Side-chain changes in a minibinder against a Frankiaceae DUF6314 protein

The starting design was a 65-residue minibinder that laid its second strand alongside a strand of its target, a DUF6314 family protein from Frankiaceae. All structures and binding effects here were computed, and none was measured experimentally.

Target sequence: MTQPSEQAPSDGYAAAAFVRLEGTWVLHRTISGIGTMEGEAVFGKLPSGVLRYREEGNLHLHSGYSGPAFREYYYLLEGNFIRVTFADVPPGERTFVNLRPERGDGDTFAAGGVHHCGPDVHSATYHFADESLAIMVEVRGPETNYTVHSVLTRRSNPADCLSSARHREMRGRAA

Starting binder sequence: MDLDDEEIDVAAIPLTELYGFTPEDVEDAVREFLKEKGLGDRSEYELIAQFDGSFKNLFLKLRKK

Predicted complex (target, then binder):
């Protein structure tokens, strides 16, 4: 008895979203009521095809603490899914979420996933675009209610200072 | 990549408790940790934080200079 020979319509969506990830991104994160983080995130391709995700930057807490911070994941392309796994163990061993990207408006993709952590539920939403990746994680539990909003924008070139100066000049003249 | 990049875990702080996480409390906690573990002087280390992947905890870590 043969298995279904046709793959789901979204098989190309996961691969398309996954291939966009590789590279270096500018990170901005807001943790509601708690703090912010700015820095850089890198999806580096391992020989296996797994992407190692590492972000590094400066954390600024509402309480006054500031300092360097980082975070890591592995991203795995598995058929119709992008599996995001924790980096404290080998890739694929401990899943945060499984994402099944669906086509959004234009050339975008979206996916959601849920991770249970004791009495708390972590609901993640990923929006993939050519030049940006937006990730919202809502954490809800009996005594827990916060949201983490991360926006990654693709680092295309280091020449951003000239663009900023040009934009500033135009605003001054438009007055 | 090599043994010099290893981090020492000092504390795990739930994100819900970070609103009271002052710089002074951090330094006190790190000093007490190093003293209790016999790991040398604060000046030998740099302090770095790590979010866990689920954003449940912030880990305070030390890396030897």
């Amino acid at each position: 008895m043969t298995q279904p020979s046709e793959q789901a319509p979204s098989d190309g969506y996961a691969a398309a979203a996954f291939v966009r990830l590789e590279g270096t991104w500018v990170l901005h994160r807001t943790i509601s009521g708690i703090g912010t983080m700015e820095g850089e995130a890198v999806f580096g391709k391992l020989p296996s095809g797994v992407l190692r995700y590492r972000e590094e930057g400066n954390l600024h807490l509402h309480s006054g603490y500031s300092g360097p911070a980082f975070r890591e994941y592995y991203y795995l392309l598995e058929g119709n899914f992008i599996r995001v796994t924790f980096a404290d163990v080998p890739p694929g061993e401990r899943t945060f979420v499984n994402l099944r990207p669906e086509r959004g408006d234009g050339d975008t993709f979206a996916a959601g996933g849920v991770h249970h952590c004791g009495p708390d539920v972590h609901s993640a939403t990923y929006h993939f675009a050519d030049e940006s990746l937006a990730i919202m994680v809502e954490v809800r539990g009996p005594e827990t209610n916060y949201t983490v909003h991360s926006v990654l924008t693709r680092r295309s070139n280091p020449a951003d200072c000239l663009s900023s100066a040009r934009h500033r000049e135009m605003r001054g003249r438009a007055a | 990549m090599d043994l010099d990049d290893e981090e020492i875990d000092v504390a795990a702080i739930p994100l819900t408790e970070l609103y009271g996480f002052t710089p002074e409390d951090v330094e006190d906690a790190v000093r007490e940790f190093l003293k209790e573990k016999g790991l040398g002087d604060r000046s030998e280390y740099e302090l770095i934080a790590q979010f866990d992947g689920s954003f449940k905890n912030l880990f305070l870590k030390l890396r030897k200079k």

Binder Ala49 and Phe51 formed backbone hydrogen bonds with the target strand carrying Pro68 and Phe70. The binder's following loop placed Ser54 against target Phe86 and Phe96, and its own Phe55 among target Arg29, Arg71, Val137 and Val148. Elsewhere, binder Leu15 met target Tyr146, binder Leu18 met target Ile34 and Leu61, and the binder's first helix rested on target Tyr65. This design served as the initial running best.

The first variant, E7S, L15I, A49G and N57K, scored about level with the start and was not kept. Binder Ile15 still met target Tyr146, and binder Gly49 preserved the strand pairing while losing touch with target Ala69. Binder Ser7 let go of target Phe70, whereas binder Lys56 gained a salt bridge to target Asp120, so losses and gains may have cancelled.

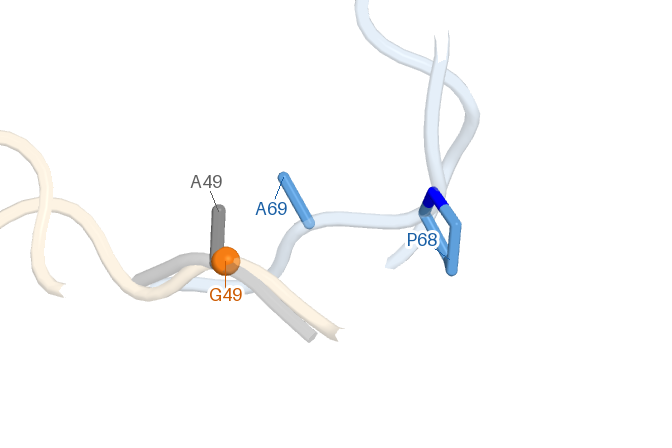
A49G beside target Pro68 and Ala69, with the old side chain in gray, the new in orange and target residues in blue. Only one of the repeated predictions is pictured each time, with dashes for its possible hydrogen bonds; a bond that most other predictions lack is treated as absent in the text.

With Y19Q and S54P, predicted binding was stronger. Binder Tyr19 had only grazed target Ser63, but glutamine hydrogen-bonded to the backbone of target Gly33. Binder Pro54 retained serine's contacts and added packing against target His122. Proline suits aromatic neighbours and restricts a loop, which may have helped, though either substitution could account for the gain. Both entered the running best.

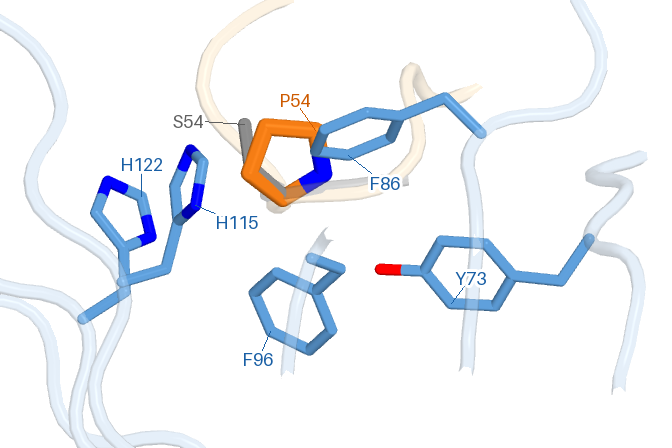
S54P among target Tyr73, Phe86, Phe96, His115 and His122.

S43D with A49G scored far below the running best. Binder position 43 had no stable contact before or after. Binder Gly49 again lost target Ala69, and this time the pose shifted, separating binder Leu47, Ile48 and Phe51 from target Tyr65, Pro68 and Ile31, respectively. Glycine may have loosened the strand, although it had been tolerated in the first variant.

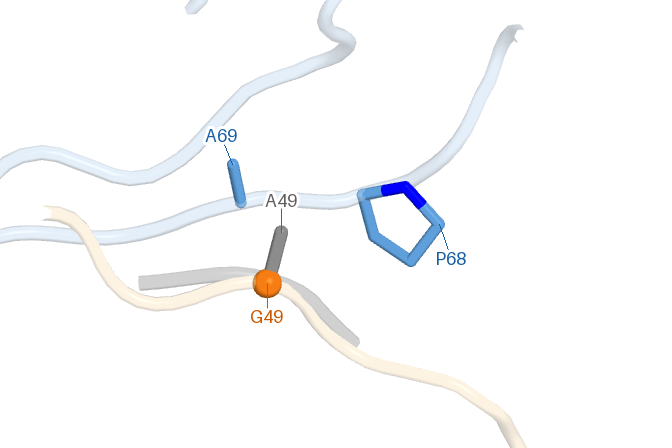
A49G next to target Pro68 and Ala69.

L15V and F51R gave a much weaker predicted binder, which could not be placed reliably on the target. Binder Phe51 had lain against target Ile31, Met37, Leu59 and Arg71. Arginine would bring charge into that largely hydrophobic patch, beside another arginine, while valine would shorten the binder's reach toward target Tyr146.

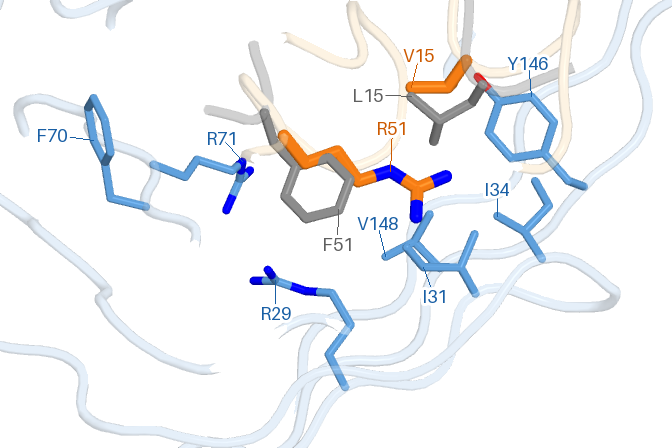
F51R and L15V laid onto the earlier pose, near target Arg29, Ile31, Arg71 and Tyr146.

Predicted binding was also much weaker with L15N and F55N. Binder Asn15 and Asn55 made hydrogen bonds to target Tyr146 and Arg71, respectively, but the phenyl ring's packing against target Arg29 and Arg71 disappeared. The binder's Gly53 also lost its backbone bond to target Arg71. Small amides probably could not repay the loss of buried nonpolar surface.

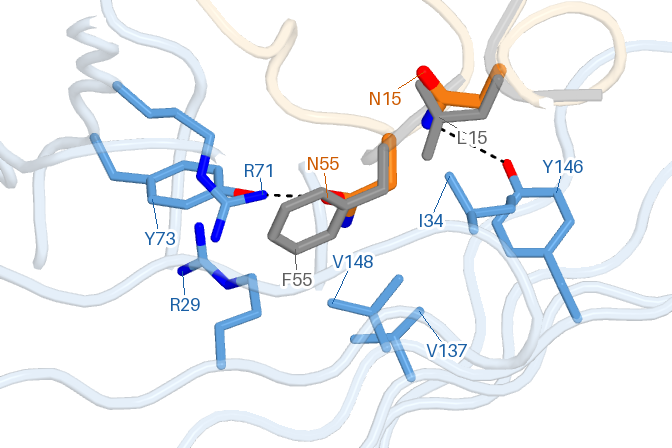
F55N and L15N with target Arg29, Arg71, Tyr146 and Val148.

The combination of E7D, F51L and R63A scored above the running best and replaced it. Binder Leu51 kept the backbone bond to target Phe70 and contact with target Arg71, but gave up target Ile31, Met37 and Leu59. Binder Leu15 now reached that Ile31, while binder Asp7 and Ala63 had no lasting partners. These mostly subtractive changes did not explain the gain.

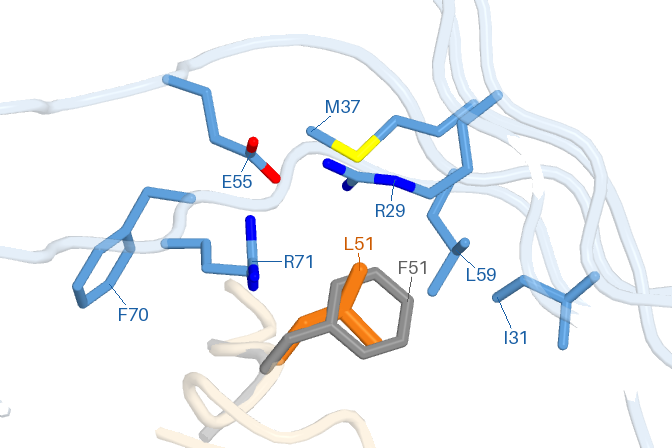
F51L among target Ile31, Met37, Leu59, Phe70 and Arg71.

A variant carrying Q19K, F21I, L51A and K56E was expected to be a much weaker binder. Binder Lys19 lost the hydrogen bond to target Gly33, and binder Glu56, despite bonding to target His122, brought negative charge close to target Asp120. Binder Ile21 and Ala51 kept their backbone bonds. Repulsion, the missing bond and reduced bulk could all have contributed.

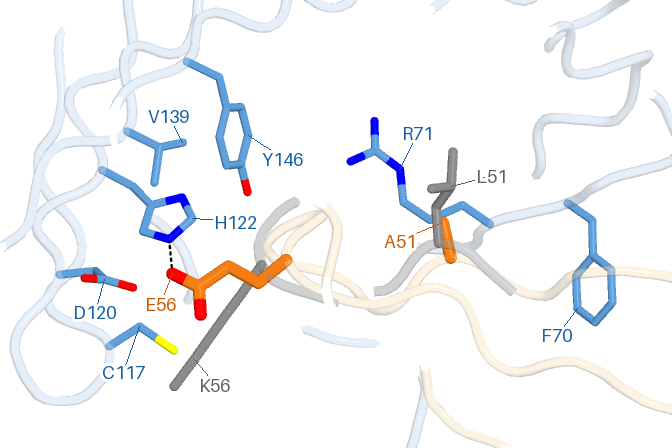
K56E and L51A with target Phe70, Arg71, Cys117, Asp120 and His122.

L15K together with G53Q scored far below the running best, with no dependable bound arrangement. Binder Gly53 had hydrogen-bonded through its backbone to target Arg71 and Tyr73, a geometry that may leave little room for a side chain. Lysine, meanwhile, put charge where binder Leu15 had covered target Ile31 and Tyr146.

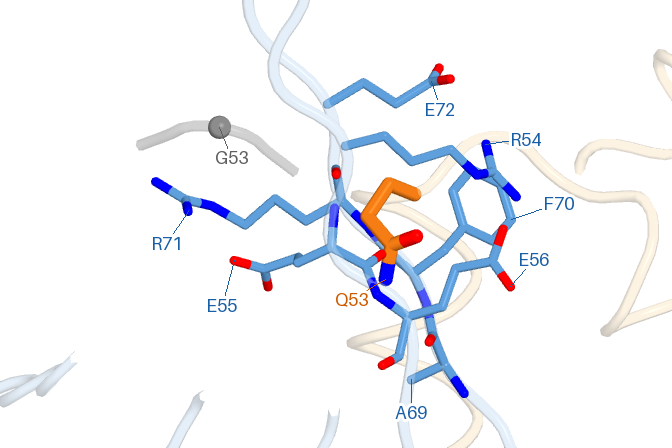
G53Q superimposed on the earlier pose, with target Phe70, Arg71 and Glu72.

S43D, E46R, L47V and D52E strengthened predicted binding, and all were carried forward. Binder positions 43 and 46 made no persistent contact either way. Binder Val47 only brushed target Tyr65, where leucine had packed, and binder Glu52 lacked aspartate's backbone bond to target Arg71. The direct contacts offered no explanation, though valine's preference for strands might have steadied the fold.

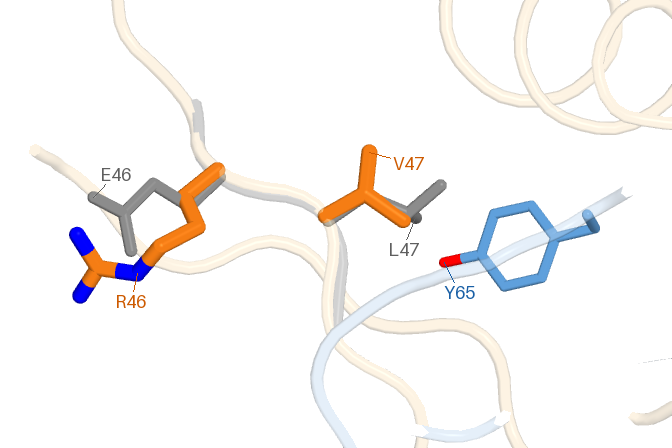
L47V and E46R shown with target Tyr65.

With A49S and L58F, predicted binding became much weaker and the binder's placement uncertain. The methyl of binder Ala49 had sat against target Ala69 in the paired strands, where a hydroxyl might be poorly satisfied. Binder Leu58 had scarcely reached target Leu59, and a larger ring there could have disturbed local packing.

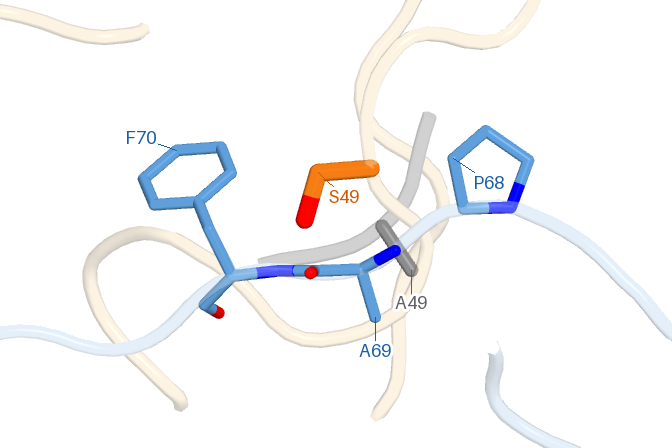
A49S laid onto the earlier pose beside target Pro68, Ala69 and Phe70.

A49V and K56H scored below the running best. Binder Val49 kept the strand pairing and additionally reached target Tyr65, but binder His56 lost lysine's contact with target Cys117. Contacts with target Ile31, Gly33 and Val137 also lapsed elsewhere, suggesting that the extra local packing came with a poorer overall fit.

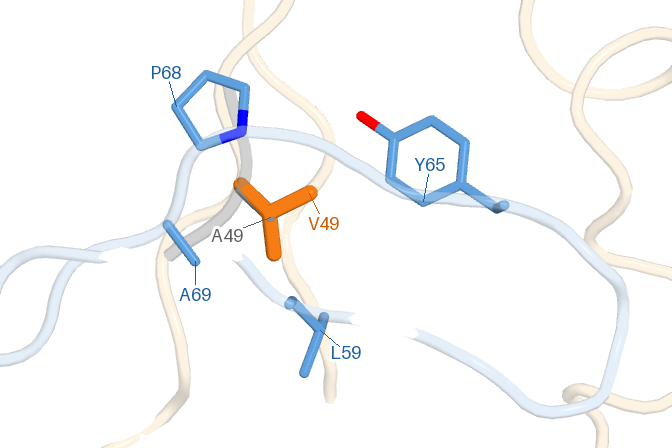
A49V near target Leu59, Tyr65, Pro68 and Ala69.

The variant with D7E, Q50Y and P54V was expected to bind far more weakly, and no convincing complex emerged. Valine removed the ring constraint of binder Pro54 beside target Phe86 and Phe96, while tyrosine added bulk where binder Gln50 had lain on target Phe70. Either seemed a likelier cause than the change at binder Asp7, which had been peripheral.

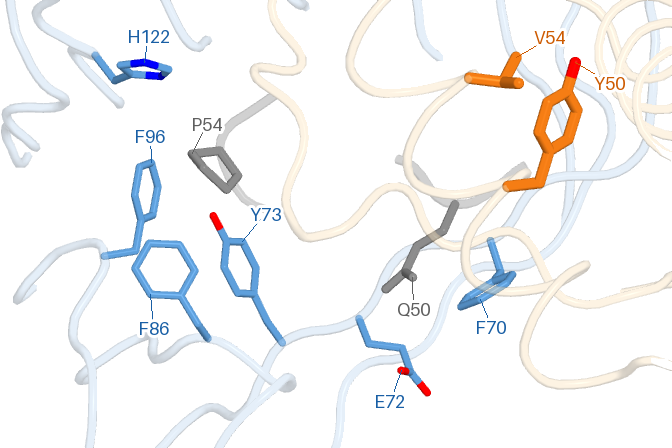
P54V and Q50Y overlaid on the earlier pose, with target Phe70, Phe86, Phe96 and His122.

P23V plus Q50I scored far below the running best and left the binding mode unresolved. Binder Pro23 had nestled against target Gly64 and Tyr65 near the beginning of its helix, where proline often fits well. Valine may have upset that seating, or branched isoleucine may have fitted target Phe70 less well than glutamine.

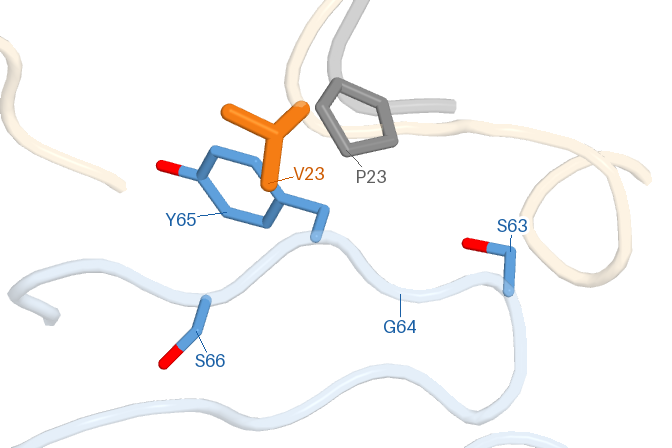
P23V beside target Ser63, Gly64, Tyr65 and Ser66.

For T22Q, L51W and E52W, predicted binding was much weaker, without a trustworthy pose. Binder Thr22 and Glu52 had made only glancing contacts, whereas binder Leu51 had sat directly against target Arg71. Adjacent tryptophans may have been too bulky for the end of the paired strand.

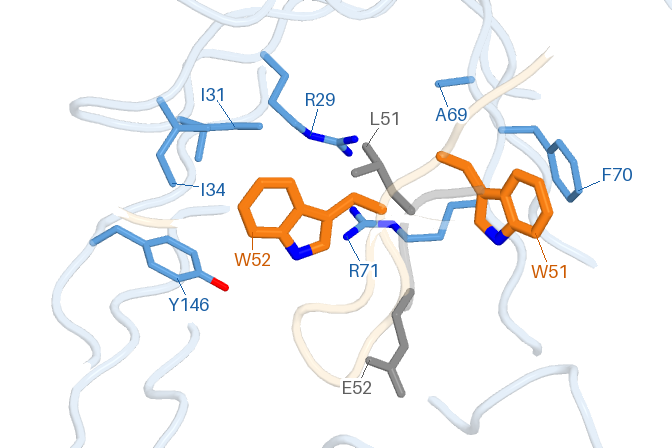
L51W and E52W with target Arg29, Ile31, Phe70 and Arg71.

I48K and Q50R produced a weaker predicted binder. Both new side chains still lay against target Phe70, presumably through their aliphatic stems, but binder Lys48 brought positive charge near target Arg54. That repulsion was a plausible cost, as was the separation of binder Leu15 and Phe55 from target Ile31 and Val137, respectively.

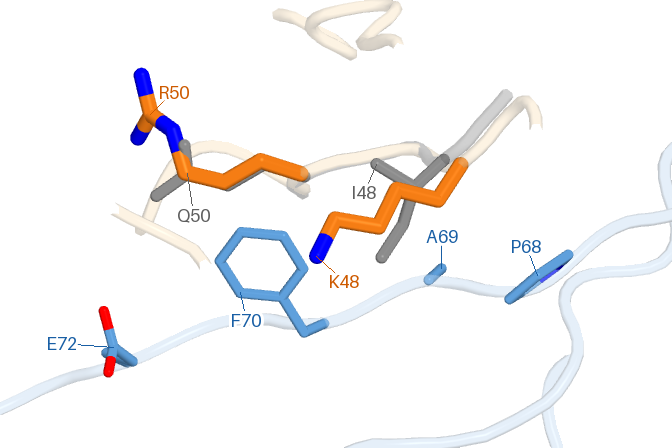
I48K and Q50R near target Pro68, Ala69, Phe70 and Glu72.

Combining L15V, L18A, V47S and I48L weakened predicted binding greatly, and the binder found no well-defined position. Shortening binder Leu15 and Leu18 probably stripped hydrophobic cover from target Ile31, Tyr146, Ile34 and Leu61. The other substitutions removed strand-favouring branched residues near target Pro68, so the cause could not be localised.

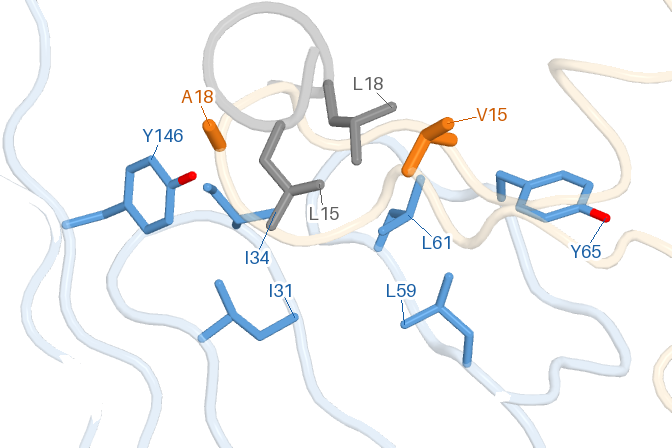
L15V and L18A laid onto the earlier pose, with target Ile31, Ile34, Leu61 and Tyr146.

D4Y, Q19N and L51V scored far below the running best. Binder Tyr4 lost aspartate's salt bridge to target Arg54, though it also removed a like charge near target Glu72. Binder Asn19 and Val51 kept their predecessors' contacts, while binder Pro54 slipped off target Phe96. The salt bridge may have mattered, but its contribution was not isolated.

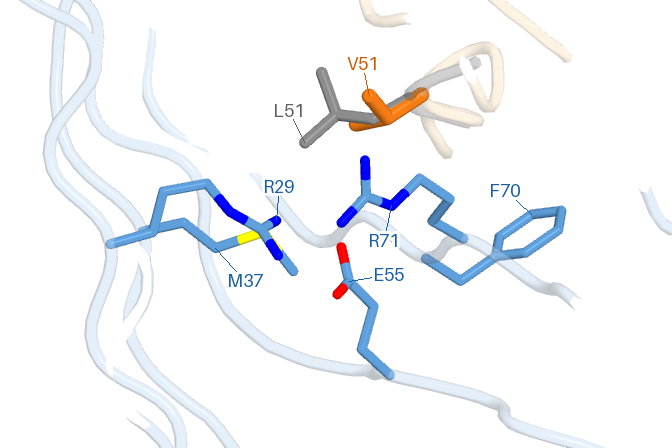
L51V among target Arg29, Met37, Glu55, Phe70 and Arg71.

With T22S, V26T, I48L and K61I, the design was expected to be a much weaker binder, and its orientation could not be established. Binder Val26 had rested on target Tyr65, and binder Ile48 and Lys61 on target Phe70. Altered polarity and shape around these aromatic rings may have spoiled the fit.

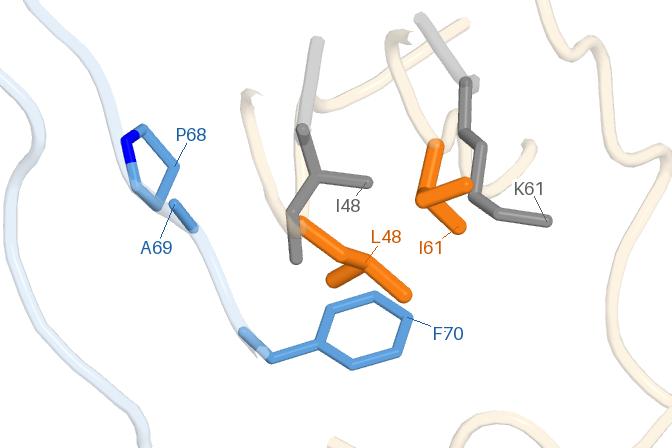
I48L and K61I superimposed on the earlier pose, near target Pro68, Ala69 and Phe70.

The best design overall came from the ninth variant and carried E7D, Y19Q, S43D, E46R, L47V, F51L, D52E, S54P and R63A. It scored far above the start, with a confidently predicted interface.

Final binder sequence: MDLDDEDIDVAAIPLTELQGFTPEDVEDAVREFLKEKGLGDRDEYRVIAQLEGPFKNLFLKLAKK

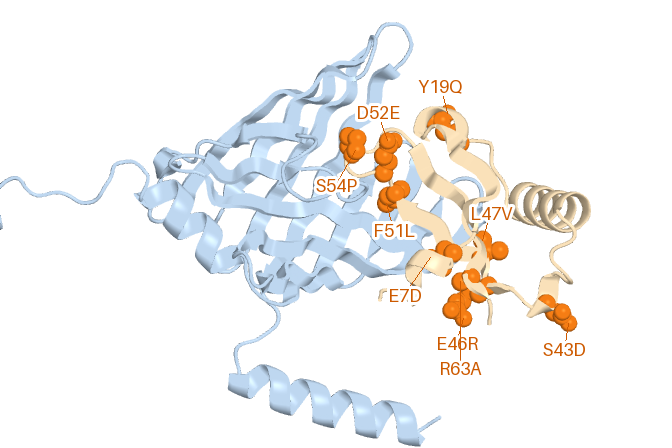
The final complex, with the target in pale blue, the binder in pale orange and side chains that differ from the start as orange spheres.

The predictions favoured a binder strand paired through positions 49 and 51 with target Pro68 and Phe70. Because substitutions always came in groups, individual preferences remained inferences. Along that strand, the best combination was branched, uncharged Ile48, small Ala49, Gln50 and medium-sized, hydrophobic Leu51. Phenylalanine was workable at 51, but variants with alanine, valine, tryptophan or arginine there fared badly. In the adjoining binder loop, the predictions favoured Gly53 for its backbone bonds, Pro54 against the target's aromatic rings, and a large nonpolar Phe55.

Around this core, they favoured hydrophobic binder residues at 15 and 18, glutamine at 19 reaching target Gly33, and the binder's Pro23 and Val26 against target Tyr65. Binder Asp2 and Asp4 supplied salt bridges to target Arg52 and Arg54. The predictions argued against shrinking the leucines or making the hydrophobic anchors polar, crowding the paired strand, and placing positive charge near target Arg54 or negative charge near target Asp120.